# A minibinder for a Thiomicrorhabdus Hpt domain

The target, an Hpt domain-containing protein from Thiomicrorhabdus: MHVDIDNLDMLKDIIGEELTDVLNIYMETTPDIILKLQEAVATQSVSTVESQAHTLKGSAANIGANQLSMISAELEQKAKHSDMDSLPGLLSKIETESKAVELALADYIKTF

The starting binder, a 67-residue pair of helices: QAREDLKKKIEEFRKKFRKFLKKARRILAADAEFEEDGGEGSDSKADDILDFLQFFLKIARILARLA

This is the structural model for those sequences.
């Protein structure tokens, strides 16, 4: 499962309609994070990969995208230890999972 | 009446969260317009907003479990 729907339902019970703003913040900030990751991997800027992966890890966790958060944590750790050979493969997984997360969120938003 | 006190705490939390979201959305929209300047300030503000959001959502999850 790409997004923990029970987690989103639980949040909706507490914060109400403002959950839409939370999801929109995720969807509006994630493309820039991924773009910066793509550029940092291409230029082998491990410090930028580490910081942007850290941000994505937290952002994905906020919306219950647990698989995306886990992949981001792995990318963060590999960048921290300068394992440059691992970065492109992990970035590719992030790109695929992020698209799946966005589709799941779009479906979830239709239930509003 | 413990249930009513919890509902009141949830309402107070929701008001504070709504104010935070309005400010956050305004800041993120303004940073998008000024991104030409190199992005470091933008990254710091976005990171701060996401950190505060994480804090608020942690509280929301606690309230959900108490409810």

The site is mostly helical, mixing hydrophobic target residues such as I14, I15, V22 and I25 with polar ones such as E18, D21, K36 and N62. Every structure and binding effect described here is computed, not measured. Each trial makes substitutions in the binder and is compared with the best design so far; only improvements carry forward.

## The rim and the helix faces

In what direction, if any, would R25K, D43M and R61M move predicted binding? Upward, and all three are kept. K25 forms a salt bridge with target D21, which arginine only grazed, and M43 reaches target K36. M61 gives up hydrogen bonds to target N7 and N62 but lies against N7, M10 and L11. Added nonpolar contact may help, though no substitution can be credited alone.

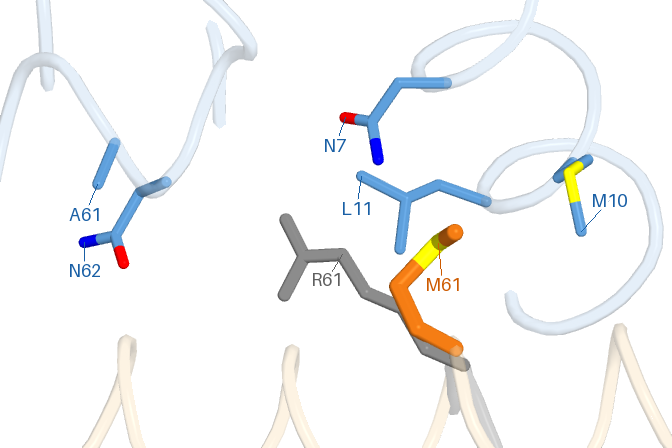
R61M beside target N7, M10, L11, A61 and N62, with the old side chain gray, the new orange and the target blue. Here and below, any dashes link polar atoms that lie close in one sampled model; the text follows the consensus of the predictions, so the two can differ.

Are G38V, E40D and S42H predicted to help, hurt or be neutral? Neutral, so they are dropped. These positions, around the turn between the helices, make no lasting target contact before or after.

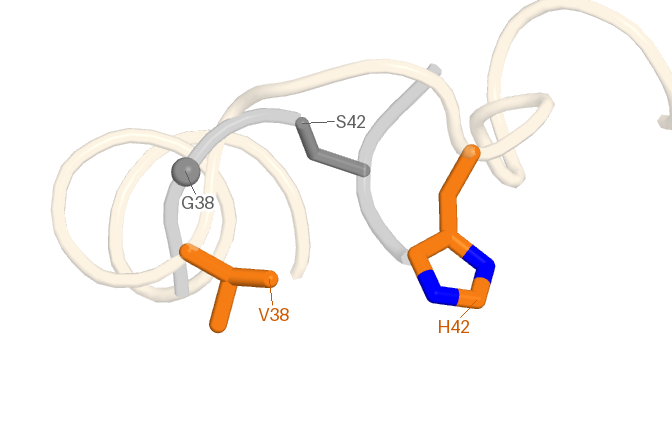
S42H and G38V, with the old binder laid onto the new pose and no target residue near enough to draw.

What is the likely effect of F13L, R18K and L63V? A large predicted loss of binding. The model cannot place this variant reliably. F13 and L63 both rested on target I14, and R18 paired with target E18, so smaller side chains may loosen that end of the interface.

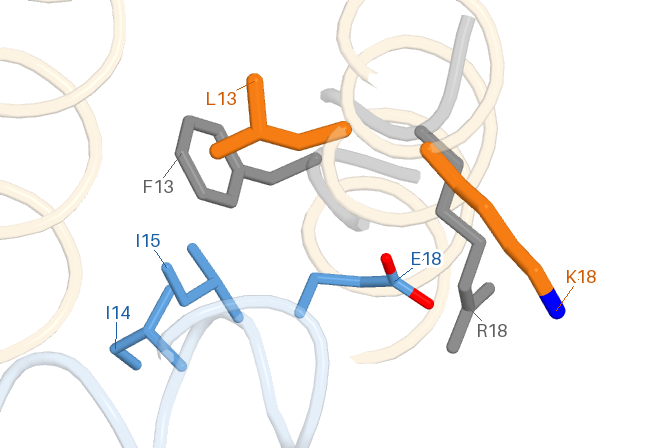
R18K and F13L near target I14, I15 and E18.

Do F13L and M43E reduce predicted binding? Yes, sharply. E43 adds a salt bridge to target K36, but L13 hardly reaches target I14, and binder L63 loses it too. Both trials containing F13L suggest that the ring matters, though neither isolates it.

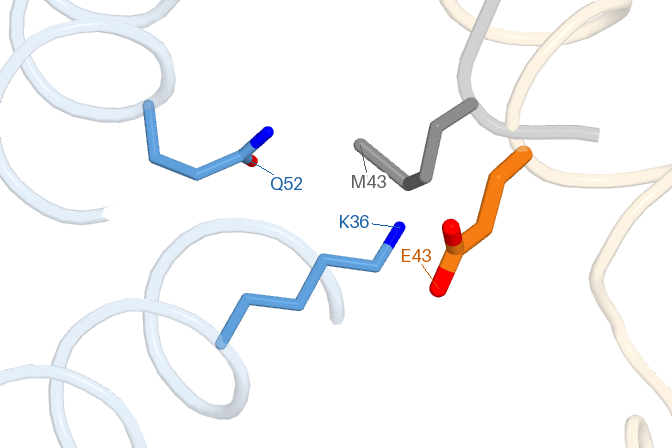
M43E near target K36 and Q52.

Is the variant with L28S, L53Y and A60K expected to keep, gain or lose binding? To lose a great deal, with no dependable placement. The original residues covered target I25 and T29, V22, and I14, respectively. Serine offers little nonpolar surface, while tyrosine and lysine may crowd their sites.

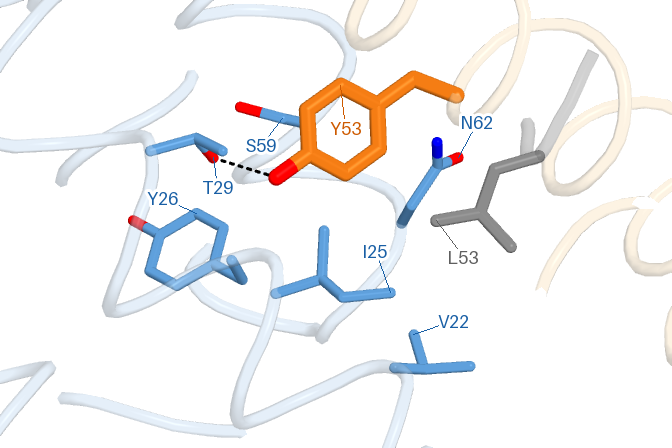
L53Y among target V22, I25, Y26, T29, S59 and N62.

Are K9E, A46I and A67Q good or bad for predicted binding? Good, and they join the best design so far. Q67 brushes target D13 and I14, and the backbone of binder L50 gains a hydrogen bond to target N62. Neither E9 nor I46 holds a contact here, so the contacts explain little of the gain.

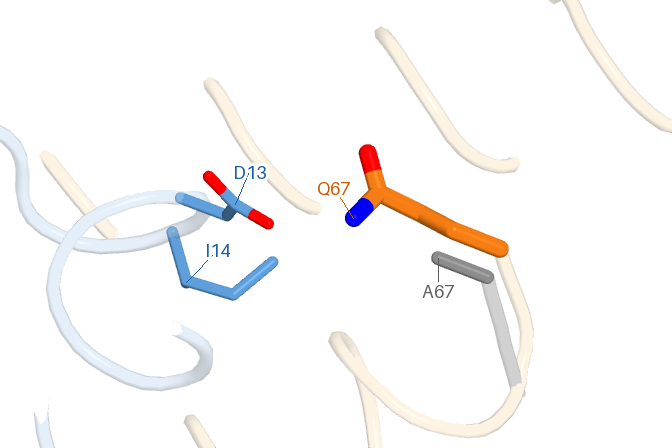
A67Q beside target D13 and I14.

## Helix 1 and its neighbours

Which way, if any, would R14H and L28S move predicted binding? Steeply downward. R14 lay against target I14 and I15, hydrogen-bonded to their backbones and formed a salt bridge with E18. The shorter histidine keeps only I15 packing and a hydrogen bond to E18. S28 trades packing on target I25 for a hydrogen bond to E28, possibly a poor exchange.

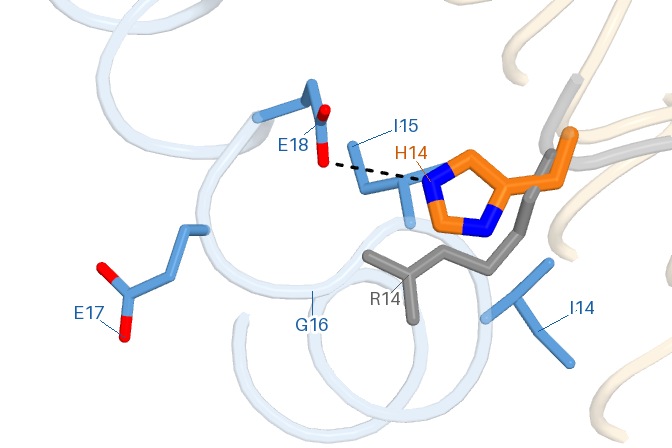
R14H near target I14, I15, G16, E17 and E18.

How do R14M, F17V and E40R rate: helpful, harmful or neutral? Harmful to predicted binding. M14 still touches target I15 but cannot make arginine's polar bonds. V17 loses the ring's contacts with target I15, E18 and V22, and the binder's L50 bond to target N62 disappears. Position 40 stays out of contact.

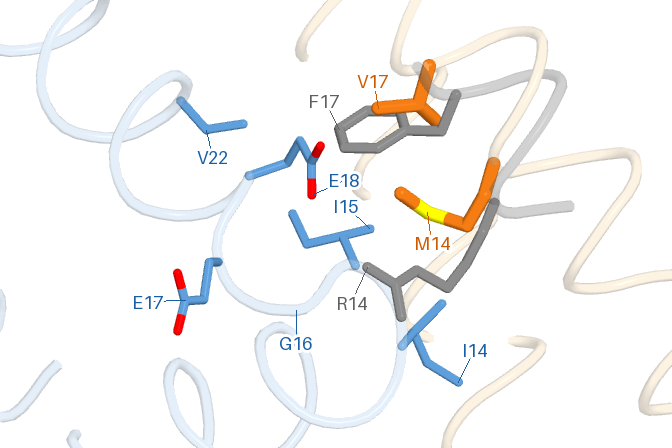
R14M and F17V near target I14, I15, G16, E17, E18 and V22.

What are F17N and L21Y likely to do? Weaken predicted binding greatly, leaving the pose uncertain. Asparagine is a small, polar substitute for a ring against target I15 and V22. Tyrosine may be too bulky where L21 fitted against target E18 and D21.

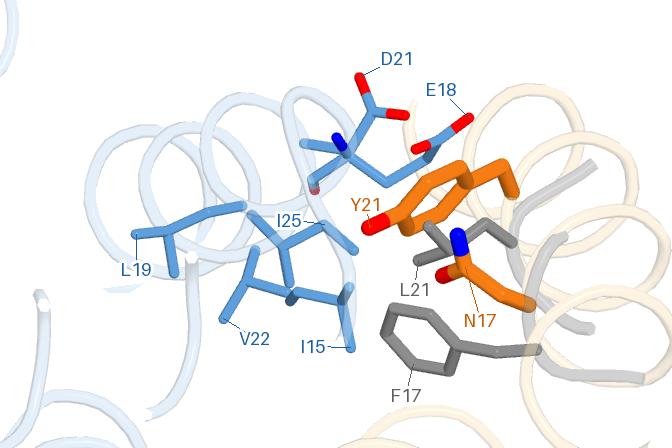
L21Y and F17N, laid onto the earlier pose, near target I15, E18, L19, D21, V22 and I25.

Would R14L, A60Y and Q67Y lower predicted binding? Yes, severely, and no reliable pose emerges. All three positions adjoined target I14. Leucine cannot reproduce R14's polar bonds, and tyrosine probably needs more room than A60 leaves.

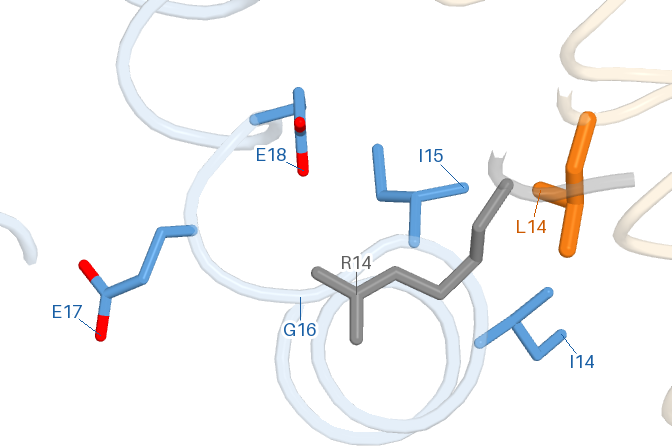
R14L near target I14, I15, G16, E17 and E18.

Should we expect F17Y, L21R and L57K to keep, gain or lose binding? Expect a heavy loss, with no trustworthy arrangement. L57 sat against target L11, V22 and N62, where burying lysine's charge would be costly. The new hydroxyl at 17 and the longer side chain at 21 may also fit poorly.

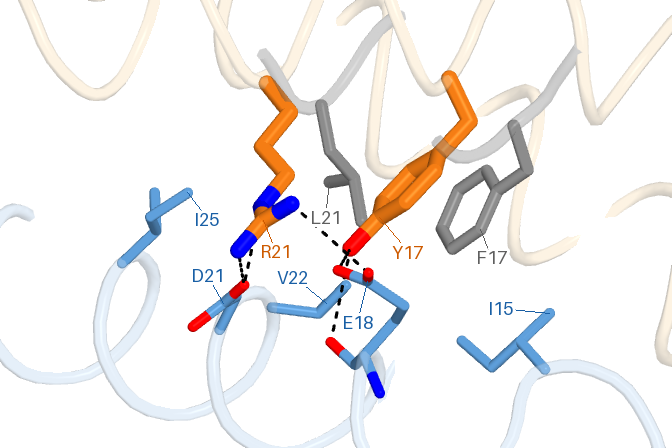
F17Y and L21R near target I15, E18, D21, V22 and I25.

## Across the central patch

Good or bad for predicted binding: L57Y, M61L and A64V? Very bad. Y57 hydrogen-bonds to target N7 but leaves V22, and L61 loses target M10 and L11. V64 keeps alanine's partners. Binder D47 and L50 lose their hold on target T55, S59 and N62, suggesting that helix 2 shifts.

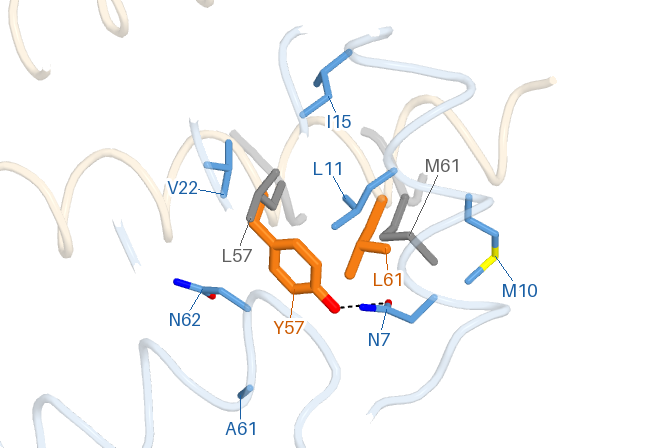
L57Y and M61L near target N7, M10, L11, I15, V22, A61 and N62.

Where would L21Y, L28Y and L63K take predicted binding? Far downward, and the binder's position becomes uncertain. The leucines met target E18 and D21, I25, and I14, respectively. Larger rings and a charge beside a hydrophobic residue are all plausible causes.

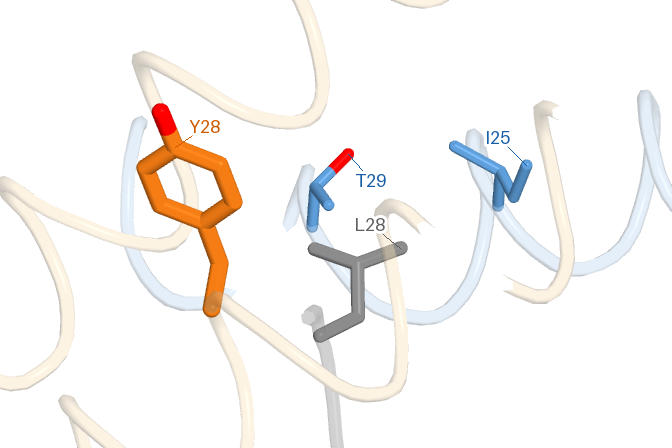
L28Y, laid onto the earlier pose, near target I25 and T29.

Do L21N and L57F help, hurt or leave the prediction unchanged? They hurt badly. N21 hydrogen-bonds to target E18 and D21, and F57 keeps leucine's partners, so the contacts do not explain the drop. Exposed hydrogen bonds compete with water and may not repay lost nonpolar surface.

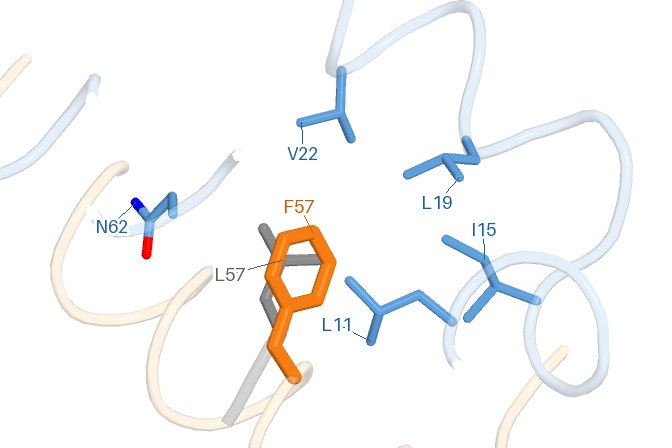
L57F near target L11, I15, L19, V22 and N62.

What is the likely result of R14A and L57F? A major fall in predicted binding. A14 scarcely meets target I14 and loses arginine's polar bonds. F57 exchanges target L11 for I63, while contacts rearrange along both binder helices. The ring may disturb the fit, but it is never tried alone.

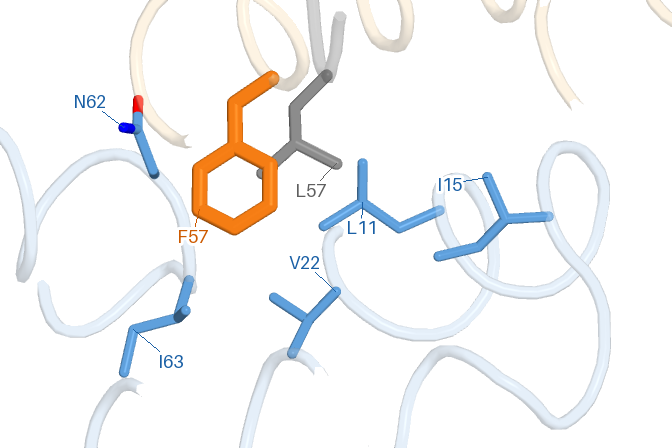
L57F near target L11, I15, V22, N62 and I63.

## The turn and the outer surface

Do G38V and D47K reduce predicted binding? No, they increase it, and both carry forward. V38 packs against target K36 and bonds to it through its backbone, while binder M43 gains target D32 and I33. K47 gives up the hydrogen bond to target T55. G38V made no contact in its earlier trial, so any benefit seems to depend on the surrounding sequence.

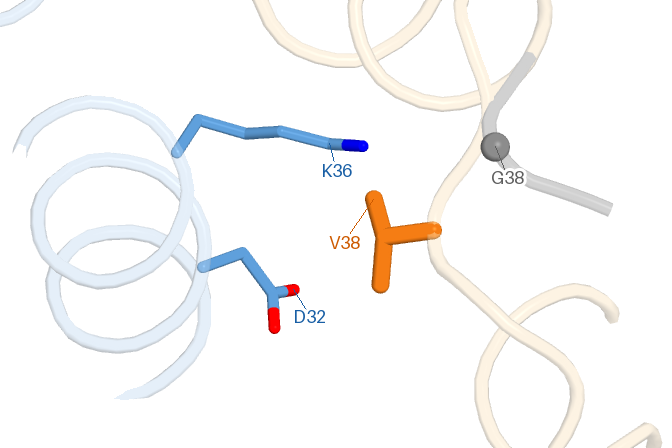
G38V near target D32 and K36.

Is a variant carrying G39A, I46P and L50S expected to keep, gain or lose binding? To lose it. I46 by now rests on target T29 and D32, contacts that proline gives up; proline may also distort the helix. S50 only skims target S59 and N62, which L50 held. A39 and binder V38 both lose touch with target K36.

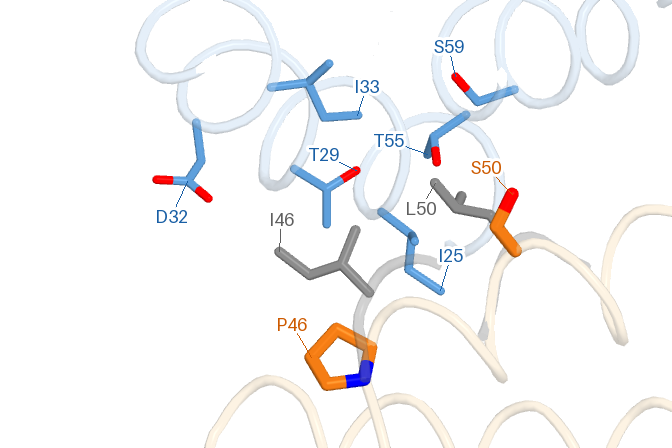
L50S and I46P near target I25, T29, D32, I33, T55 and S59.

Are K15E and G41T good or bad for predicted binding? Neither, and they are not kept. Neither position contacts the target, and some contacts elsewhere, including binder V38 on target K36, lapse without a clear cost.

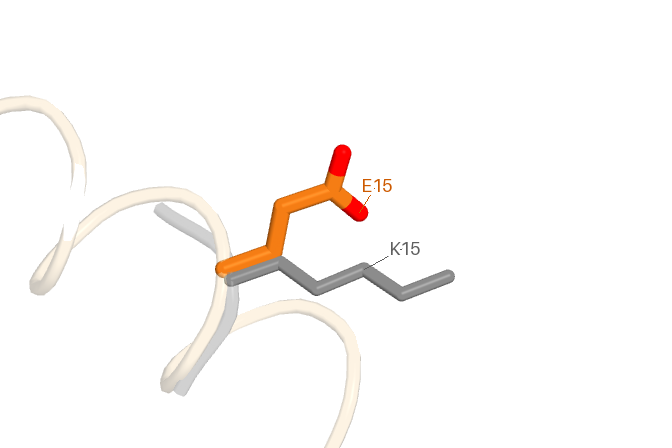
K15E, with no target residue close enough to draw.

## What the target asks of a binder

The best design overall carries K9E, R25K, G38V, D43M, A46I, D47K, R61M and A67Q: QAREDLKKEIEEFRKKFRKFLKKAKRILAADAEFEEDVGEGSMSKIKDILDFLQFFLKIAMILARLQ

Its modelled interface is confident, and its predicted binding is far better than the starting binder's.

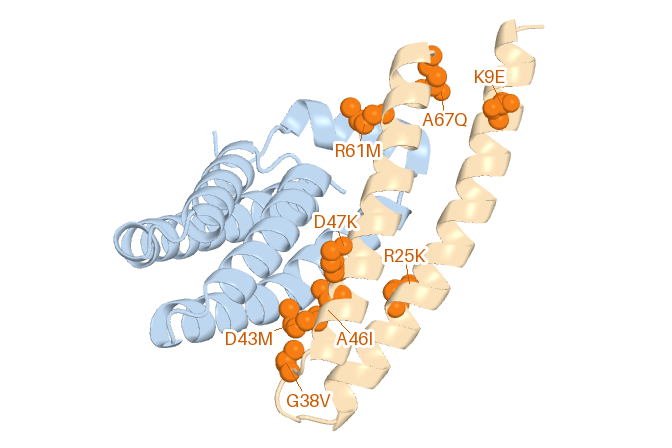
The final complex, target pale blue and binder pale orange, with changed side chains as orange spheres.

Because substitutions came in groups, preferences at single positions are inferences. The predictions favor a closely fitted hydrophobic face: binder F13, F17, L53, L57, M61 and L63, with small A60 and A64, over target M10, L11, I14, I15 and V22. Leucines at binder positions 21, 28 and 50 continue that face, and V38, M43 and I46 extend it along target T29 to K36.

At the rim, they favor binder R14, which reaches both the target's backbone and E18, and K25 opposite target D21. They disfavor shrinking the phenylalanines, putting rings or charges in place of the contacting leucines or A60, placing proline in helix 2, and trading nonpolar packing for an exposed polar bond.